Minibinder variants against a YbaB/EbfC family protein

The site on this bacterial nucleoid-associated protein of the YbaB/EbfC family posed a mixed chemical problem. Its helices carried leucines and methionines among lysines and glutamines, and its tail was rich in glycine, proline and nonpolar residues. A binder had to cover greasy surface while accommodating the polar groups beside it.

Target sequence: MFDKMKQLMELKKQADQIKRELDAITTEVSEVPGVKVVVTGSQSFRSIEIDGELLNVDNKRRLEGDLLRSVNAAIKKSQQLAAQKMKDVMPGLPGF

Starting binder, 64 residues in three helices: MDPKVRRYIDFAEAFFRRQGYDPRNPRVKEMIVVAGFVLHLIYEGTPSPEEMASFAEALERADQ

The predicted pose of the binder on its target:
């Protein structure tokens, strides 16, 4: 138990670095025209930009749907970035 | 085992199985627990003392 706890604490330092790298990687998702979502590899949302011409009551339902699709697409993209990062770094982790 | 820790380890196991790894292999079991720990850190932040103990226990069992 103590030996494995110590191993995890050392591994946490490497994992903290991986998380910091993922936090620094942003991707822009433009799933639909007029809506941009920026998310990190750690699923931290940094911004949502909506074209001003979309901001009227006539577009409410359309914009709600567009935003839902955009957020879901951003989550999927972030998951792909994290999975790829894990594949890339696993051989170099302590004990591997 | 803590339910959240179990969830991350199960997720990691499914990921490695899809990649063709044999989860009965002791080395692969260790990889699974380590991947679960890293994924927990990415999505949940710093593990609580209880979560750390659960990951440590899982890692101990993988070494067997």
């Amino acid at each position: 138990m103590f030996d494995k706890m110590k191993q995890l604490m050392e591994l946490k330092k490497q994992a903290d670095q991986i998380k910091r790298e993922l936090d620094a990687i942003t991707t822009e998702v433009s799933e639909v025209p007029g809506v941009k979502v920026v998310v990190t590899g750690s699923q931290s949302f940094r911004s949502i930009e909506i074209d001003g011409e979309l901001l009227n009551v006539d577009n409410k339902r359309r914009l709600e749907g567009d935003l839902l699709r955009s957020v879901n697409a951003a989550i999927k993209k972030s998951q792909q970035l994290a999975a790829q990062k894990m594949k890339d770094v696993m051989p170099g982790l302590p004990g591997f | 085992m803590d339910p959240k820790v179990r969830r991350y380890i199960d997720f990691a196991e499914a990921f490695f199985r899809r990649q063709g790894y044999d989860p009965r292999n002791p080395r692969v079991k260790e990889m699974i627990v380590v991947a679960g720990f890293v994924l927990h850190l990415i999505y949940e932040g710093t593990p609580s003392p209880e979560e750390m103990a659960s990951f440590a226990e899982a890692l101990e069992r993988a070494d067997q």

All structures and binding outcomes here were predicted by computer, and none was measured. Each mutant was made from the baseline, the best design up to that point, and compared with it.

1. V34E changed a helix 2 valine that lay against the target's Leu11 and Phe96. The predicted interface was better than that of the start, and the mutant became the baseline. Glu34 kept Leu11, met Met90 and hydrogen-bonded to Gln7. Its methylenes probably preserved nonpolar contact while its carboxylate found a polar partner.

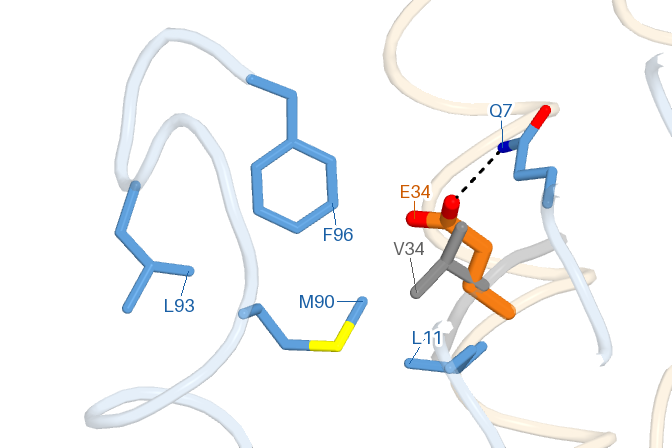
V34E, with the old side chain gray, the new one orange, and target residues including Gln7, Leu11 and Met90 blue. Only one of the repeated predictions is pictured each time, with dashes for its possible hydrogen bonds; the text follows the consensus of the predictions, so the two can differ.

2. I42D replaced a helix 2 isoleucine that touched the target's Lys19, Leu22 and Ser42. Predicted binding was greatly diminished. The binder could not be placed reliably, plausibly because a short, charged side chain was costly to bury against Leu22.

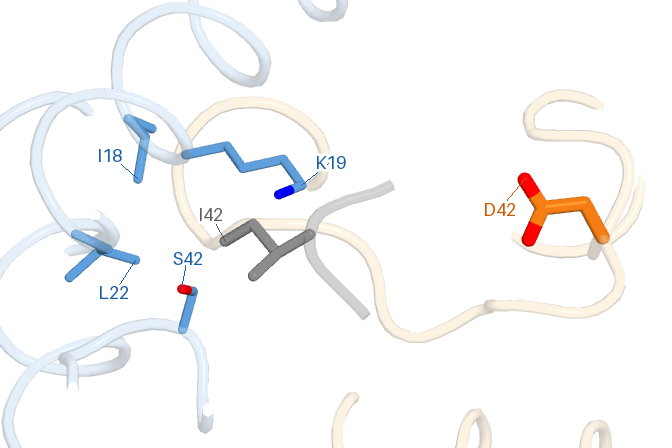
I42D laid onto the earlier pose, near target Lys19, Leu22 and Ser42.

3. Y43R exchanged a helix 2 tyrosine resting on the target's Ser42 and Gln43. The computed verdict was sharply reduced binding. Arg43 found no lasting partner, and the binder's Ile42 lost target Leu22. The flat ring may have steadied this end of the helix against the target loop.

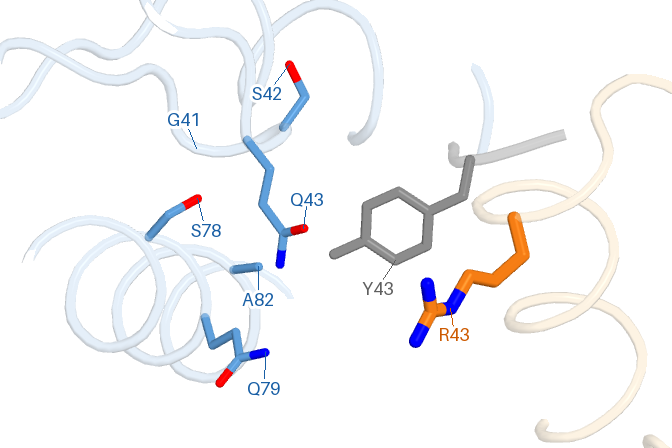
Y43R beside target Gly41, Ser42 and Gln43.

4. I42L put an isomer in place of the isoleucine facing target Lys19, Leu22 and Ser42. The modelled interface was worse than the baseline's. Leu42 kept only Lys19, with a backbone hydrogen bond to it. Nonpolar character alone seemed insufficient, and the position of the branch probably mattered.

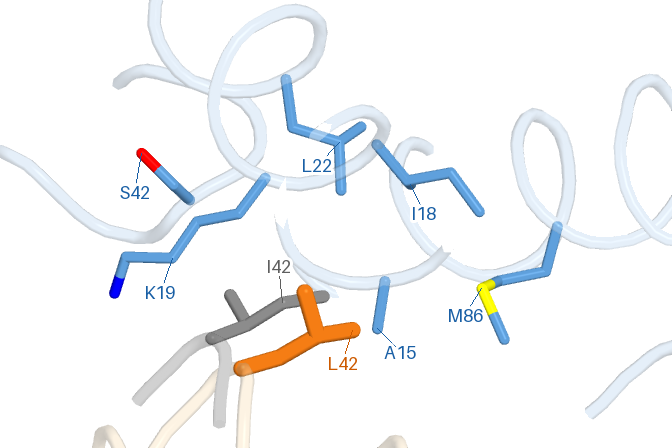
I42L among target Ile18, Lys19, Leu22 and Ser42.

5. E34I/F37Y altered two helix 2 residues: Glu34, which met target Gln7, Leu11 and Met90, and Phe37, which covered Leu8, Leu11 and Lys12. The pair weakened predicted binding. Ile34 touched Leu11, Met90 and Phe96, while Tyr37 hydrogen-bonded to the Leu8 backbone but left Lys12. Target Gln7 lost its hydrogen bonds from binder positions 30 and 34, a possible cost, although this mutant could not separate the two changes.

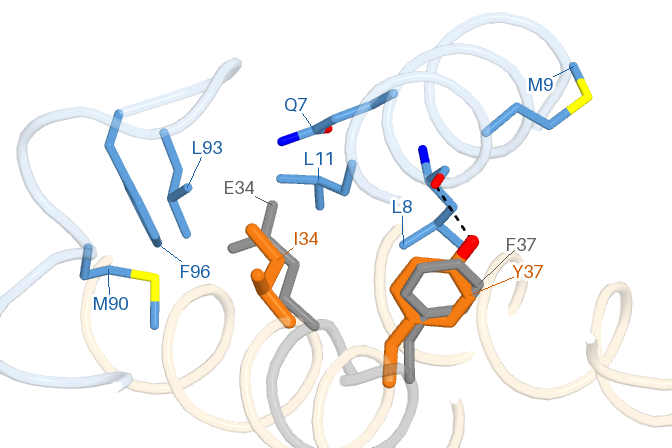
E34I/F37Y near target Gln7, Leu8, Leu11 and Met90.

6. E60R reversed the charge of a helix 3 residue lying against target Lys4. The verdict was essentially unchanged predicted binding, and Glu60 stayed. Arg60 touched both Met1 and Lys4, suggesting that the sign of the charge mattered little there.

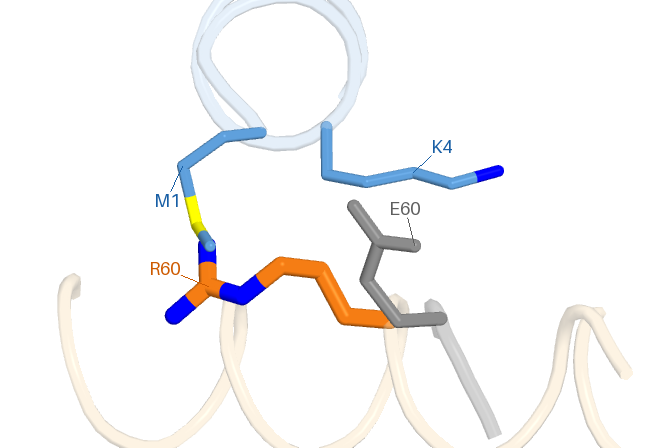
E60R beside target Met1 and Lys4.

7. R27E/A56R changed Arg27 in helix 2, which grazed target Phe96, and Ala56 in helix 3, which brushed Lys4, Met5 and Leu8. The predicted interface was far worse than the baseline's. No dependable pose emerged, so contacts could not explain the loss or assign it to either change.

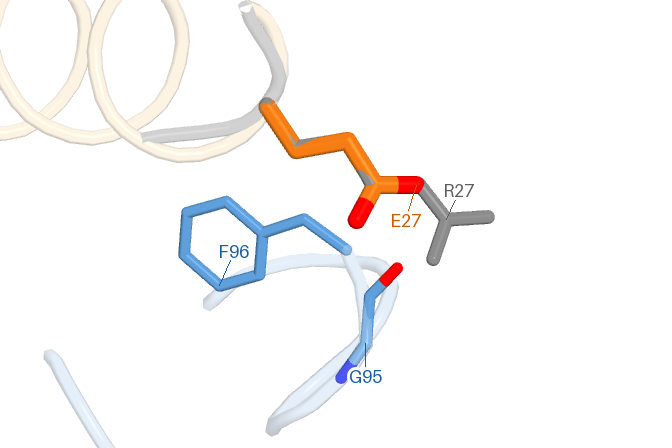
R27E laid onto the earlier pose, near target Gly95 and Phe96.

8. F37Y alone added a hydroxyl to the ring covering target Leu8, Leu11 and Lys12. Modelled binding was diminished. Tyr37 again bonded to the Leu8 backbone and lost Lys12. The new bond apparently did not repay the altered packing or the burial of a polar group, which could also have hurt mutant 5.

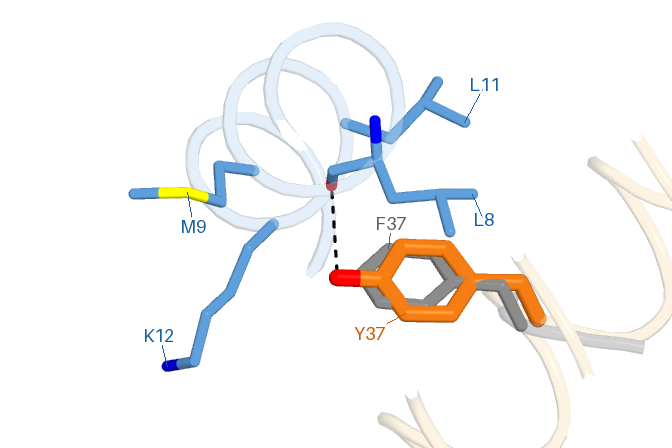
F37Y against target Leu8, Met9, Leu11 and Lys12.

9. A35W enlarged a helix 2 alanine that only just reached target Met86 and Met90. The computed verdict was about the same binding, so Ala35 remained. Trp35 settled against Met86. There seemed to be room for bulk but little reward for it.

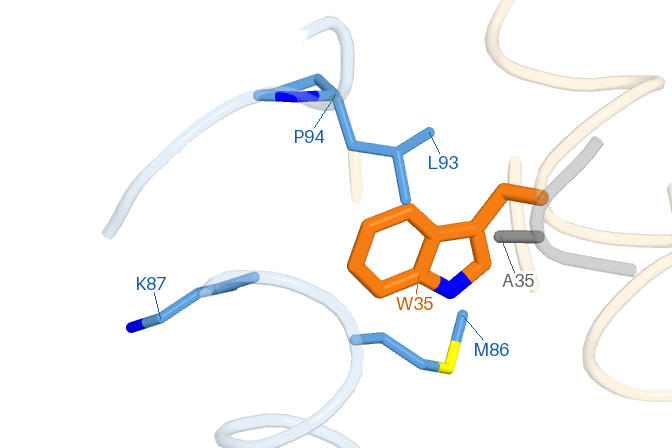
A35W near target Met86, Lys87, Leu93 and Pro94.

10. L39F replaced a helix 2 leucine in contact with target Met86. The predicted interface fell far below the baseline's. The model gave no trustworthy placement. The larger, rigid ring may have crowded Met86 or disturbed the binder's own fold.

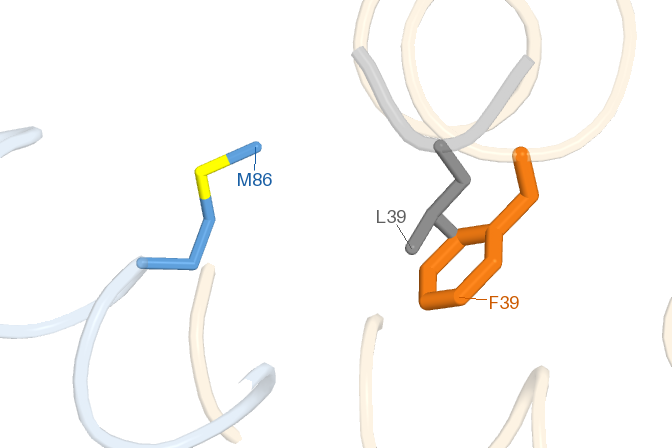
L39F beside target Met86.

11. Q19N shortened a helix 1 glutamine that had no persistent target contact. Predicted binding was enhanced, and the change joined V34E in the baseline. Asn19 lay against target Pro94, while the binder's Ile42 gained Ile18 and its Leu41 lost Lys12. The shorter amide probably fitted the target's tail more closely.

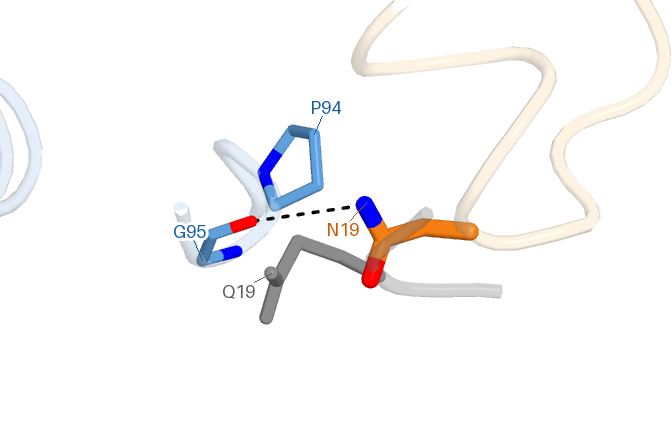
Q19N beside target Pro94 and Gly95.

12. A56R, now alone, replaced an alanine that in this baseline rested on target Met5. The modelled verdict was little change in binding, and Ala56 was retained. Arg56 still touched Met5, though the binder's Glu60 lost its bond to the Met1 backbone. This pointed to R27E, or the combination, as the trouble in mutant 7, with the caveat that the baselines differed.

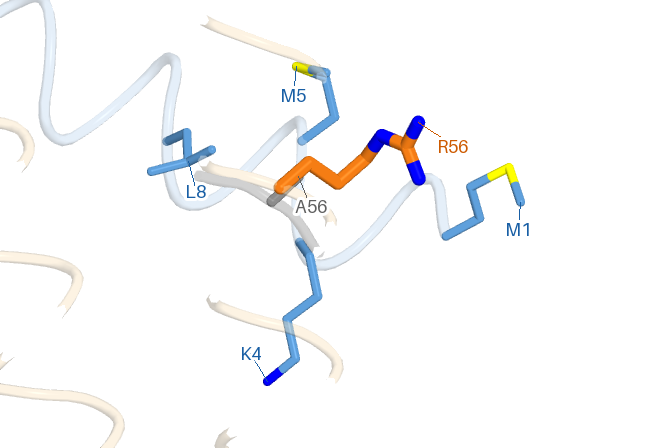
A56R near target Met1, Lys4, Met5 and Leu8.

13. F15V/L41I changed Phe15 in helix 1, which touched target Pro94 and Phe96, and Leu41 in helix 2, which touched Ala15, Asp16 and Lys19. The predicted interface surpassed the baseline's, and both changes were carried forward. Val15 kept Phe96, and Ile41 lay against the target's Lys12 and Ala15. A smaller residue may have eased the tail's fit, or isoleucine may have suited the target helix better, but neither was tested alone.

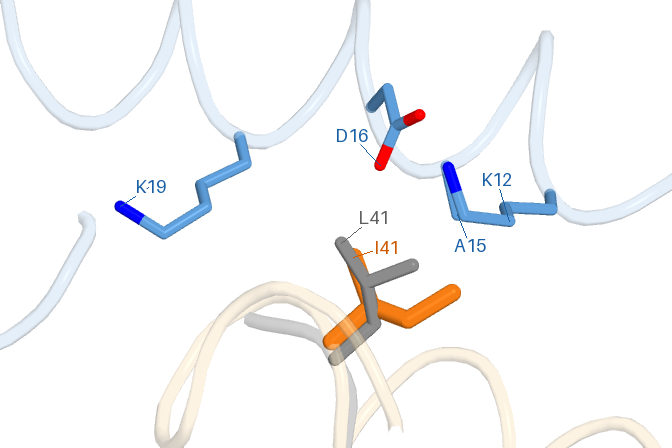
L41I against target Lys12, Ala15, Asp16 and Lys19.

14. F55V shrank a helix 3 phenylalanine that skimmed target Leu8. Computed binding was largely unaffected, and the baseline stood. The binder's Val55 and Met52 both engaged Leu8, while its Leu59 lost Gln7, so gains and losses may have cancelled.

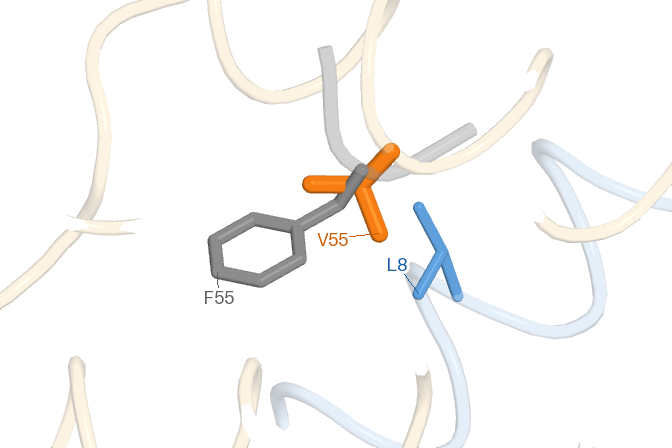
F55V beside target Leu8.

15. L59Q put an amide in place of a helix 3 leucine spanning target Lys4, Gln7 and Leu8. The verdict was similar predicted binding, and Leu59 stayed. Gln59 kept Lys4 and Leu8, but the binder's Glu30 and Glu34 both lost their hydrogen bonds to Gln7. Those bonds thus seemed dispensable here, and the one from Glu34 may not fully explain mutant 1.

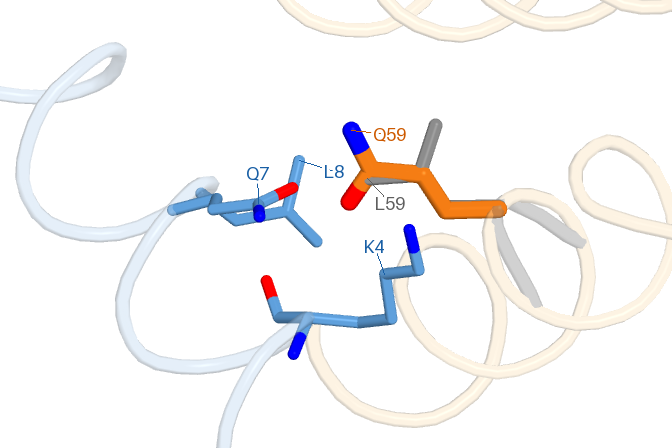
L59Q near target Lys4, Gln7 and Leu8.

16. F37M swapped the ring on target Leu8, Leu11 and Lys12 for a flexible thioether. The modelled interface was about equal to the baseline's, which kept Phe37. Met37 held all three contacts. Taken with the tyrosine result, this suggested a need for nonpolar bulk that did not have to be aromatic.

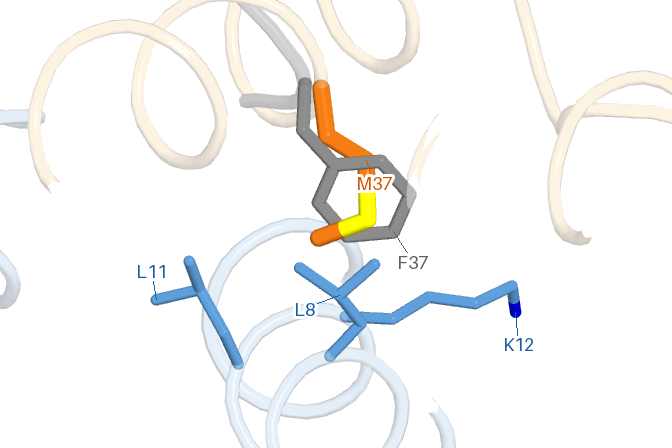
F37M against target Leu8, Leu11 and Lys12.

17. A53L enlarged a helix 3 alanine in marginal contact with target Met5. Predicted binding dropped steeply. No reliable pose was found, leaving the cause uncertain, though leucine may have been too large where the helices approached each other.

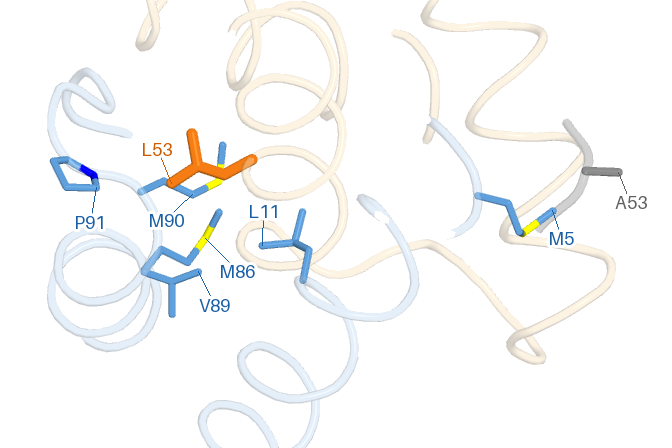
A53L laid onto the earlier pose, with target residues including Met5, Met86 and Met90.

The best design overall was mutant 13, which carried F15V/Q19N/V34E/L41I. It ranked far above the start in predicted binding, and its interface was modelled with confidence.

Final sequence: MDPKVRRYIDFAEAVFRRNGYDPRNPRVKEMIVEAGFVLHIIYEGTPSPEEMASFAEALERADQ

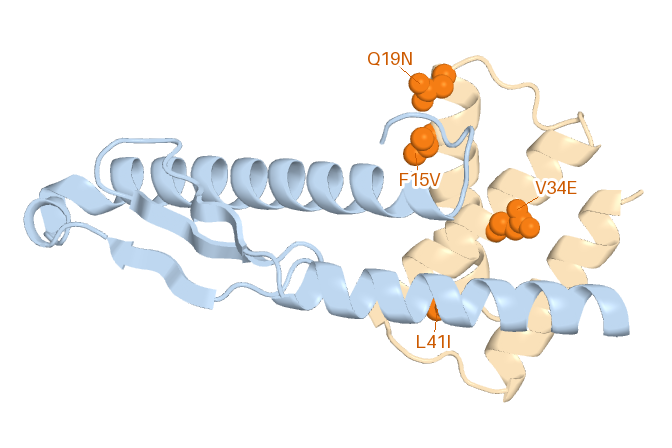
The final complex, with the target pale blue, the binder pale orange and side chains that differ from the start as orange spheres.

The predictions favored a closely fitted, mostly nonpolar face on binder helix 2. Phenylalanine or methionine at 37 covered target Leu8 and Leu11, Val38 and Leu39 met Met86, Ile42 fitted against Ile18 and Leu22, and Tyr43 lay on Ser42 and Gln43. At 34, where target Gln7 bordered nonpolar surface, glutamate was preferred to valine.

On helix 1, they favored Asn19 against the target's tail, which the binder's Phe11, Val15, Phe16 and nearby Tyr21 also contacted. Val15 and Ile41 were supported only as a pair. Helix 3 covered the target's first residues and tolerated the single changes at 55, 56, 59 and 60. The changes to avoid for predicted binding were aspartate or leucine at 42, arginine at 43, tyrosine at 37, phenylalanine at 39, leucine at 53, and the R27E/A56R combination.